Fitting a nanobody to a bacterial DUF4440 protein

How does a binder grip a helical surface where small alanines lie among bulky leucines, with acidic side chains close by? It must cover the greasy parts without crowding them or leaving buried charges unpaired. That is the problem this bacterial DUF4440 domain-containing protein poses for a nanobody. All structures and binding effects here are model predictions, and experiments might show otherwise.

Target sequence: MTLPNWPTSAPEDEILALSLAKFGWKTSGDIDCVEELFDDELHFVHITGHVSSKREWIDELRSGRFVYETIEPKGASVAMKDGEAVLTGRAVFTVRMGEHRGVYRLQFTETYVWKGGAWKLRELLTSTY

Starting nanobody: EVQLVESGGGLVQPGRSLTLSCAASGFTVSGYVMGWYRQAPGKQRELVAAIAGGGTLYIDSVRGRFTISRDNAKNSIYLQMNSLRPEDTALYYCARWDTRKSGGFGTLYWGQGTQVTVSS

A model of the two together, with the target as the first chain:
Amino acid sequence: MTLPNWPTSAPEDEILALSLAKFGWKTSGDIDCVEELFDDELHFVHITGHVSSKREWIDELRSGRFVYETIEPKGASVAMKDGEAVLTGRAVFTVRMGEHRGVYRLQFTETYVWKGGAWKLRELLTSTY
Amino acid sequence: EVQLVESGGGLVQPGRSLTLSCAASGFTVSGYVMGWYRQAPGKQRELVAAIAGGGTLYIDSVRGRFTISRDNAKNSIYLQMNSLRPEDTALYYCARWDTRKSGGFGTLYWGQGTQVTVSS
């Protein structure tokens, strides 16, 4: 009851915080949180051009075939478009795929939609920079 | 009851350093996205830096000069501010996002702020 109840954050700040939380879940292995964030129609375009569905990518993470070791954010910005939120950012990802470890400087675009009282990640586009 | 108490502000000359502290009570800082906002006179507030389990985020104007960190044992976050400039003059607020596993983000909570003034 004594909680200071400051004004609700701007949607842009909320999306920045959610994206940062997502990096934390990916690196800590909290895949349940990652799965809940993903929209059922997730369209994830990897740097190779391969497109993963939500089911496919969550299976990669749960099986351990792909592991996020560290993610170091380098900046992000958010624009609101037609009720959707589009975050563009950069980060350095250290990942493991089987016995191979890679370090990638990635630029990414994350599109969030409001569904069922929550922001859901619907599209994730990645490229190197 | 959630409380965030900022400290460490003051009047300093350009080029000097300050460390801001934010002591949290009523929750565990490691379970949330935490951050620092600032508001300069006549301007809107802006997010300066944020920290969560997986990393940190900074706005461009402070990258390389400011460092956000977390001490879970003291339930606190910090903002180390180096090479301070007059344009860093602002009221600085510690902030917590209401992060939940099964939902979106809710209310942003913050303290009363600590004033940083950079002037010769």

Numbering is sequential along each chain, not by an antibody scheme. The starting nanobody reaches the target with all three binding loops (CDR1 to CDR3), while its framework residues Tyr37 and Trp110 meet target Asp13 and Trp6, respectively. Every substitution is in the nanobody, and each mutant is built from and compared with the current lead, initially this starting design.

1. Could Gly55 to Tyr, in CDR2 where the glycine grazes target Leu20, Ile71 and Pro73, weaken the interaction? Unlikely; predicted binding stays similar, and the substitution is not kept. The tyrosine lies against target Gly24, Thr27, Ile71 and Pro73 and hydrogen-bonds to Thr27 and the Ile71 backbone. The nanobody also shifts, which may offset these additions.

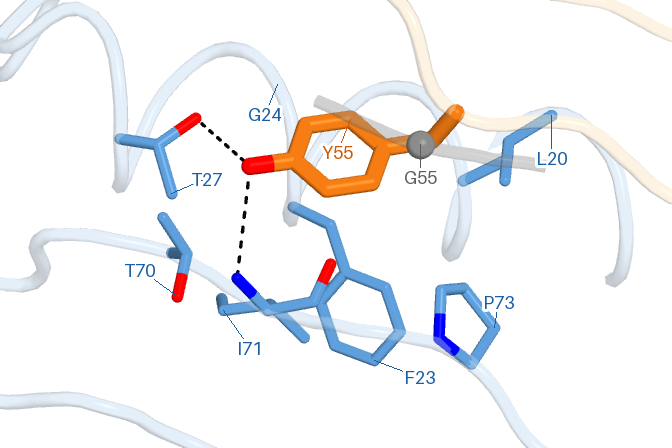
Gly55 to Tyr, with the old residue gray, the new one orange and target residues, including Thr27, Ile71 and Pro73, blue. Dashes in these pictures mark polar contacts in a single prediction; only those that persist from model to model count as bonds in the text.

2. Is Gly55 to Met, at the same lightly engaged glycine, a gain, a loss or neutral for binding? A predicted loss, so glycine stays. The mutant has no reliable placement on the target. Size alone seems an unlikely cause, since the larger tyrosine is tolerated.

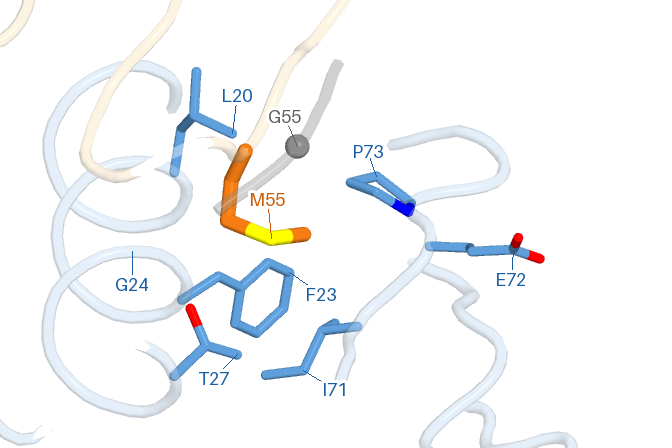
Gly55 to Met, with target Leu20, Ile71 and Pro73.

3. Does Val33 to Leu, in CDR1 where the valine rests on target Ala21, lose or gain affinity? Predicted affinity falls sharply, and the mutant is dropped. No dependable binding arrangement emerges; the longer leucine may not fit so close to the helix.

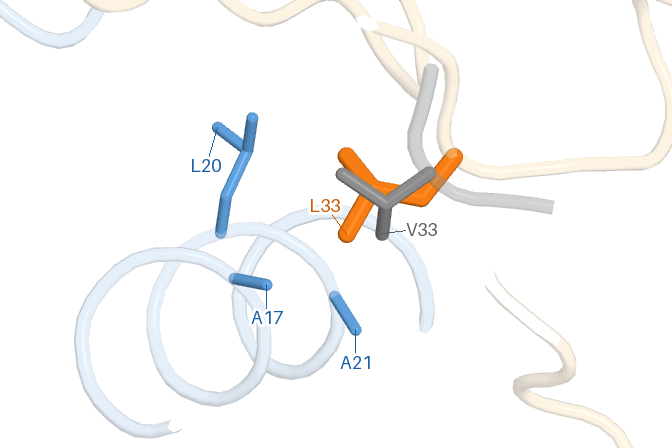
Val33 to Leu, with target Ala17, Leu20 and Ala21.

4. In CDR3, Trp97 contacts target Ala17, Arg100 has no steady partner, and Phe105 covers target Glu14, Ala17, Leu18 and Ala21. Could Trp97 to Phe, Arg100 to Lys and Phe105 to Val weaken the interaction? Unlikely; they are predicted to strengthen it, and this mutant becomes the current lead. Phe97 meets target Asp13 and Ala17, Lys100 brushes Trp25, and Val105 retains Glu14. Nanobody Thr99 gains target Ala17, and Gly103 forms a backbone hydrogen bond with target Trp119. Smaller side chains may let the loop settle closer, but no single substitution can be credited.

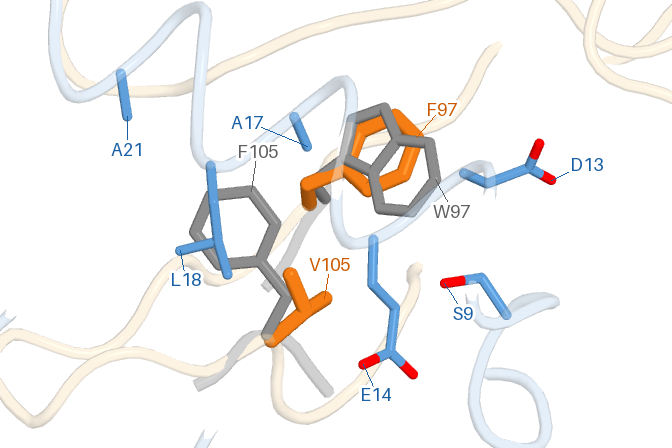
Phe105 to Val and Trp97 to Phe, with target Asp13, Glu14 and Ala17.

5. Val33 and Thr99 both contact target Ala17 and Ala21, Thr99 also meets Leu18, and Gly104 skims target Leu18 and Trp119. How should Val33 to Tyr, Thr99 to Val and Gly104 to Met together be labelled: gain, loss or neutral? A large predicted loss, and none is kept. The complex cannot be modelled with confidence. Crowding at position 33 would fit the leucine result, though the other substitutions may contribute.

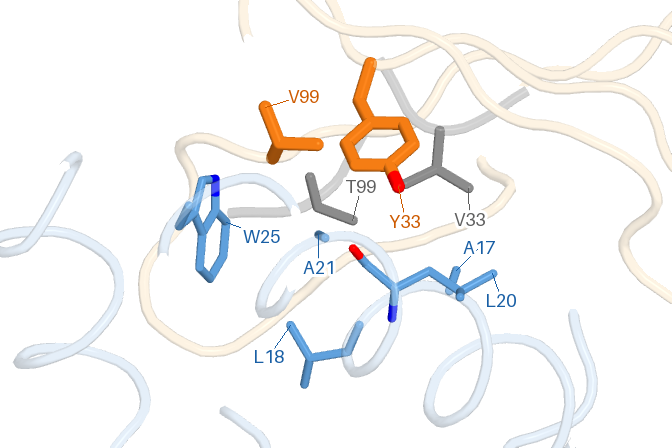
Val33 to Tyr and Thr99 to Val, with target Ala17, Leu18 and Ala21.

6. Is affinity lost or gained with Ala50 to Met, in CDR2 where the alanine only just reaches target Leu20? A large gain is predicted, making this the current lead. Methionine lies across target Asp13, Leu16 and Ala17, probably filling space that alanine leaves empty. That apparently outweighs losing the Leu57 contact with target Leu16 and the backbone hydrogen bonds from Ser102 and Gly103 to target Lys120 and Trp119.

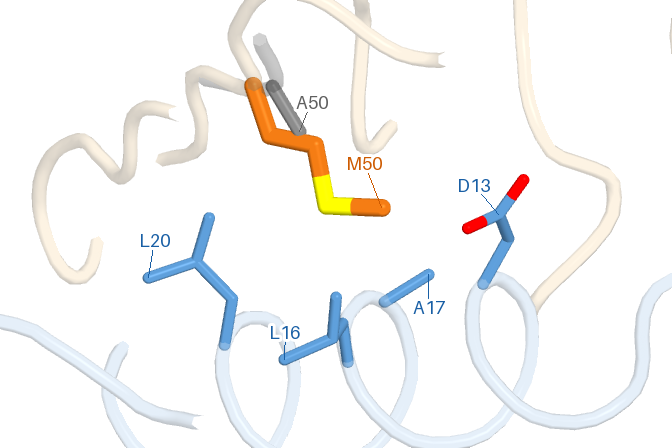
Ala50 to Met, with target Asp13, Leu16, Ala17 and Leu20.

7. Val33 sits on target Ala17 and Ala21, Gly55 grazes target Leu20 and Pro73, and Tyr109 in CDR3 brushes target Asn5. Could Val33 to Tyr, Gly55 to Ala and Tyr109 to Phe weaken the interaction? Yes, a severe weakening is predicted, and the current lead stands. No trustworthy placement is found. Bulk at position 33 is again a suspect, although this mutant does not isolate it.

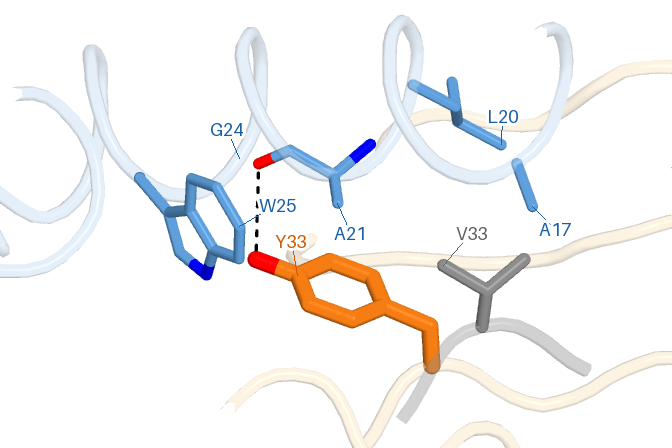
Val33 to Tyr, with target Ala17, Ala21 and Trp25.

8. Does Gly103 to Phe, in CDR3 where the glycine lightly touches target Ala118, count as a gain, a loss or neutral? Neutral in the prediction, so it is not adopted. The ring reaches target Leu18, Trp25, Glu36, Leu37 and Ala118, while nanobody Leu108 loses target Thr8. The contacts alone do not explain why this wider coverage brings no benefit.

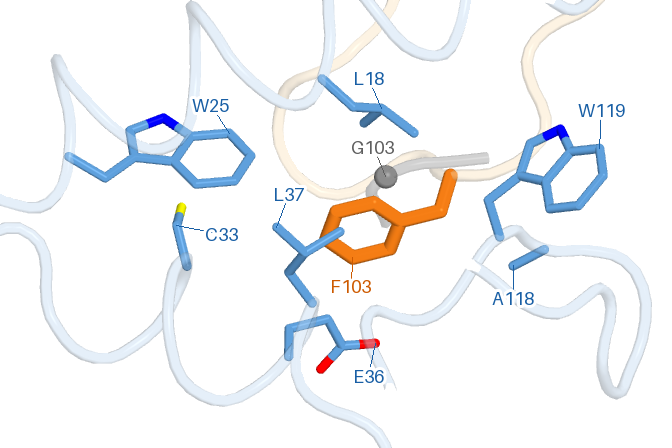
Gly103 to Phe, with target Leu18, Trp25, Glu36, Leu37 and Ala118.

9. Met50 covers target Asp13, Leu16 and Ala17; Gly54 skims target Leu20, Phe23, Gly24, Ile71 and Pro73; and Leu108 meets target Thr8 and shares a backbone hydrogen bond with Trp6. Do Met50 to Val, Gly54 to Arg and Leu108 to Phe lower or raise affinity? They lower predicted affinity greatly and are discarded. The binding arrangement is uncertain. Valine may lack methionine's reach, or arginine may crowd the space around the glycine.

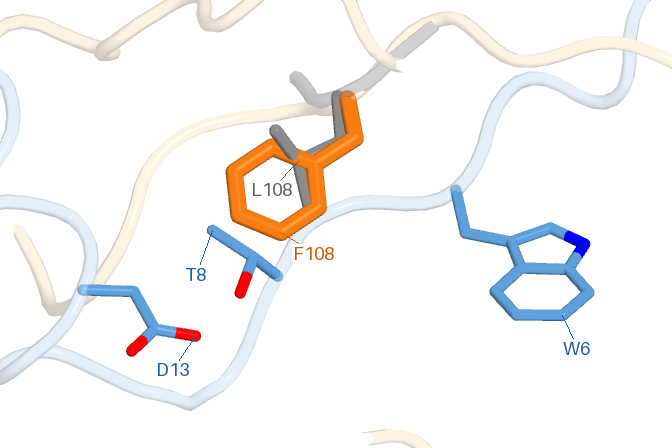
Leu108 to Phe, laid onto the earlier design's pose, with target Trp6, Thr8 and Asp13.

10. Ala52 and Leu57 in CDR2 share target Leu20, Leu57 also meets Gly75, and Phe97 contacts target Asp13 and Ala17. Could Ala52 to Met, Leu57 to Val and Phe97 to Met weaken the interaction? Yes, weaker binding is expected, so none carries forward. Met52 keeps target Leu20, Val57 trades Gly75 for Leu16, and Met97 retains only Ala17. Losing the aromatic ring's broad face may matter, but the effects cannot be separated.

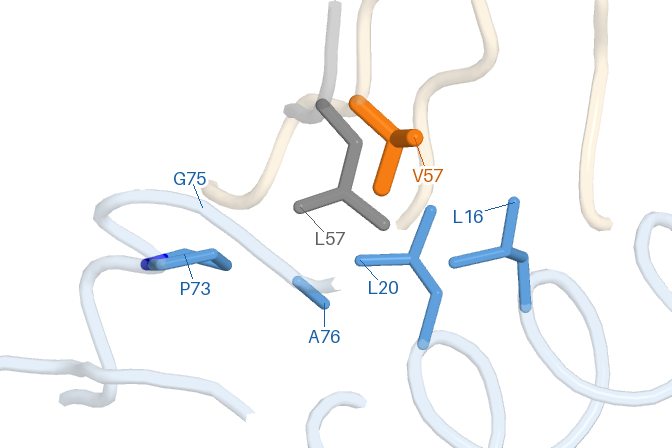
Leu57 to Val, with target Leu16, Leu20 and Gly75.

11. Which label suits Thr56 to Asn, where the CDR2 threonine grazes target Leu20 and Pro73: gain, loss or neutral? Neutral, as computed, and threonine stays. Asparagine makes the same faint contacts, while nanobody Met50 gains target Leu20 and Leu108 loses target Thr8. Exchanging small polar groups at the rim probably matters little.

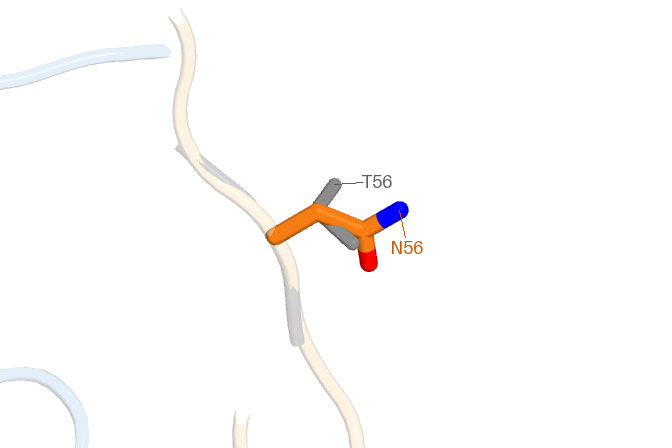
Thr56 to Asn, with no target residue near enough to draw.

12. Ile51 brushes target Leu20, Leu57 rests on target Leu20 and Gly75, and Gly104 skims target Gly117 and Ala118. Do Ile51 to Pro, Leu57 to Tyr and Gly104 to Leu cost or add affinity? They cost predicted affinity and are set aside. Tyr57 meets target Leu16, Leu20 and Pro73, but Pro51 and Leu104 lack steady partners. As the nanobody shifts, its Leu47 moves from target Asp13 to Leu16, Met50 gains Leu20, and Gly53 forms a backbone hydrogen bond with target Ile71. Meanwhile Val33 loses target Ala17, and Tyr37 loses its hydrogen bond to Asp13. Proline distorting the base of CDR2 is one possible cause.

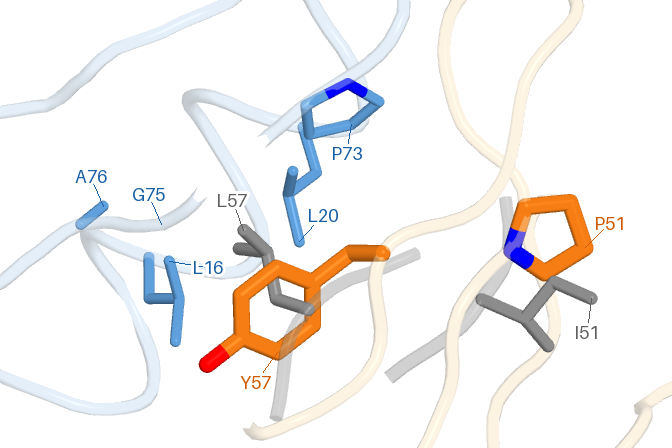
Leu57 to Tyr and Ile51 to Pro, with target Leu16, Leu20 and Pro73.

13. Could Thr107 to Pro, in CDR3 where the threonine contacts target Asn5, weaken the interaction? Unlikely; modelled binding strengthens, and this becomes the current lead. Proline has no steady target contact, but the nanobody repositions. Its Met50 trades target Asp13 for Leu20, Leu57 regains Leu16, and Lys100 settles against Trp25, while Leu108 releases Thr8. Proline's restricted backbone may favor a loop shape that seats other residues better.

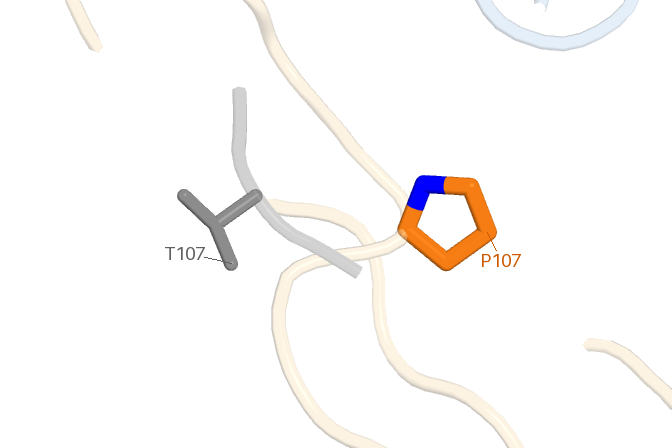
Thr107 to Pro, with the old binder laid onto the new pose and no target residue near enough to draw.

14. Val33 contacts target Ala17 and Ala21, Ile51 grazes target Leu20, and Gly104 brushes target Pro7, Glu14 and Trp114. Do Val33 to Ala, Ile51 to Val and Gly104 to Thr amount to a gain, a loss or neither? A large predicted loss, so they are dropped. Ala33 keeps only target Ala17, Val51 still grazes Leu20, and Thr104 skims Gly117 and Ala118. The shifted nanobody gains a backbone hydrogen bond from Gly54 to target Leu20 and a Trp110 contact with target Trp6. However, Thr99 loses target Leu18, and both Thr99 and Lys100 lose Trp25. Alanine may be too short for position 33, though it is not tested alone.

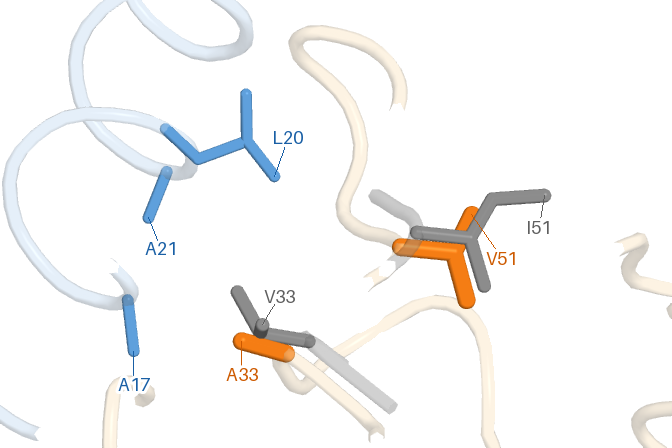
Val33 to Ala and Ile51 to Val, with target Ala17, Leu20 and Ala21.

15. Does Leu57 to Ile, where the leucine covers target Leu16, Leu20 and Gly75, lose or gain affinity? Neither, by prediction, and leucine stays. Isoleucine gives up Gly75 but keeps both target leucines, which suggests that they are the more useful partners.

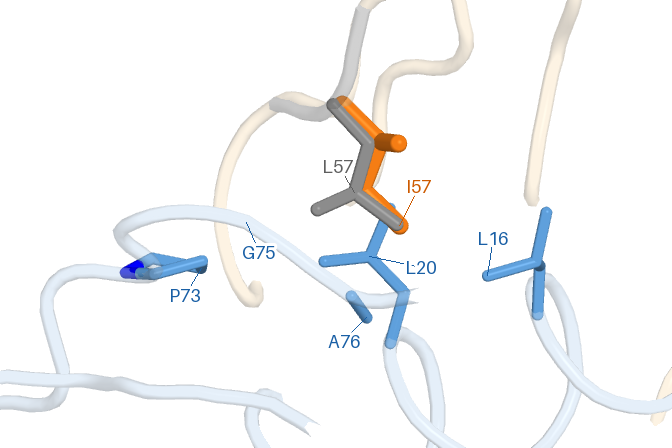
Leu57 to Ile, with target Leu16, Leu20 and Gly75.

The best design overall combines Ala50 to Met, Trp97 to Phe, Arg100 to Lys, Phe105 to Val and Thr107 to Pro, and is predicted to bind far better than the start.

Final nanobody: EVQLVESGGGLVQPGRSLTLSCAASGFTVSGYVMGWYRQAPGKQRELVAMIAGGGTLYIDSVRGRFTISRDNAKNSIYLQMNSLRPEDTALYYCARFDTKKSGGVGPLYWGQGTQVTVSS

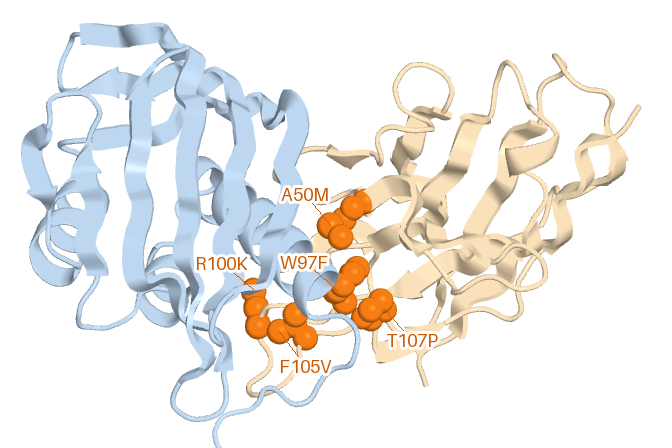
The final complex, with the target pale blue, the nanobody pale orange and side chains that differ from the start as orange spheres.

What does this target want from a binder? The predictions favor closely fitted, mostly nonpolar cover over its helix: a compact Val33 on target Ala17 and Ala21, a long, flexible Met50 across Leu16, Ala17 and Leu20, and Ala52 with an aliphatic residue at 57 around Leu20. In CDR3 they favor Phe97, Lys100 and Val105 as a set, with Thr99 against the helix and Pro107 probably shaping the loop.

Polar groups serve the target's acids in the final model. Tyr37 hydrogen-bonds to target Asp13, the Val105 and Gly106 backbones bond to target Glu14, and Lys100 forms a salt bridge with target Asp30 while lying along Trp25 and Cys33.

The predictions argue against enlarging Val33 or putting methionine at 55 and, less certainly because substitutions come together, against shortening 33 or 50 or placing proline at 51. Aromatic rings at 55 or 103 add contacts without improving predicted binding.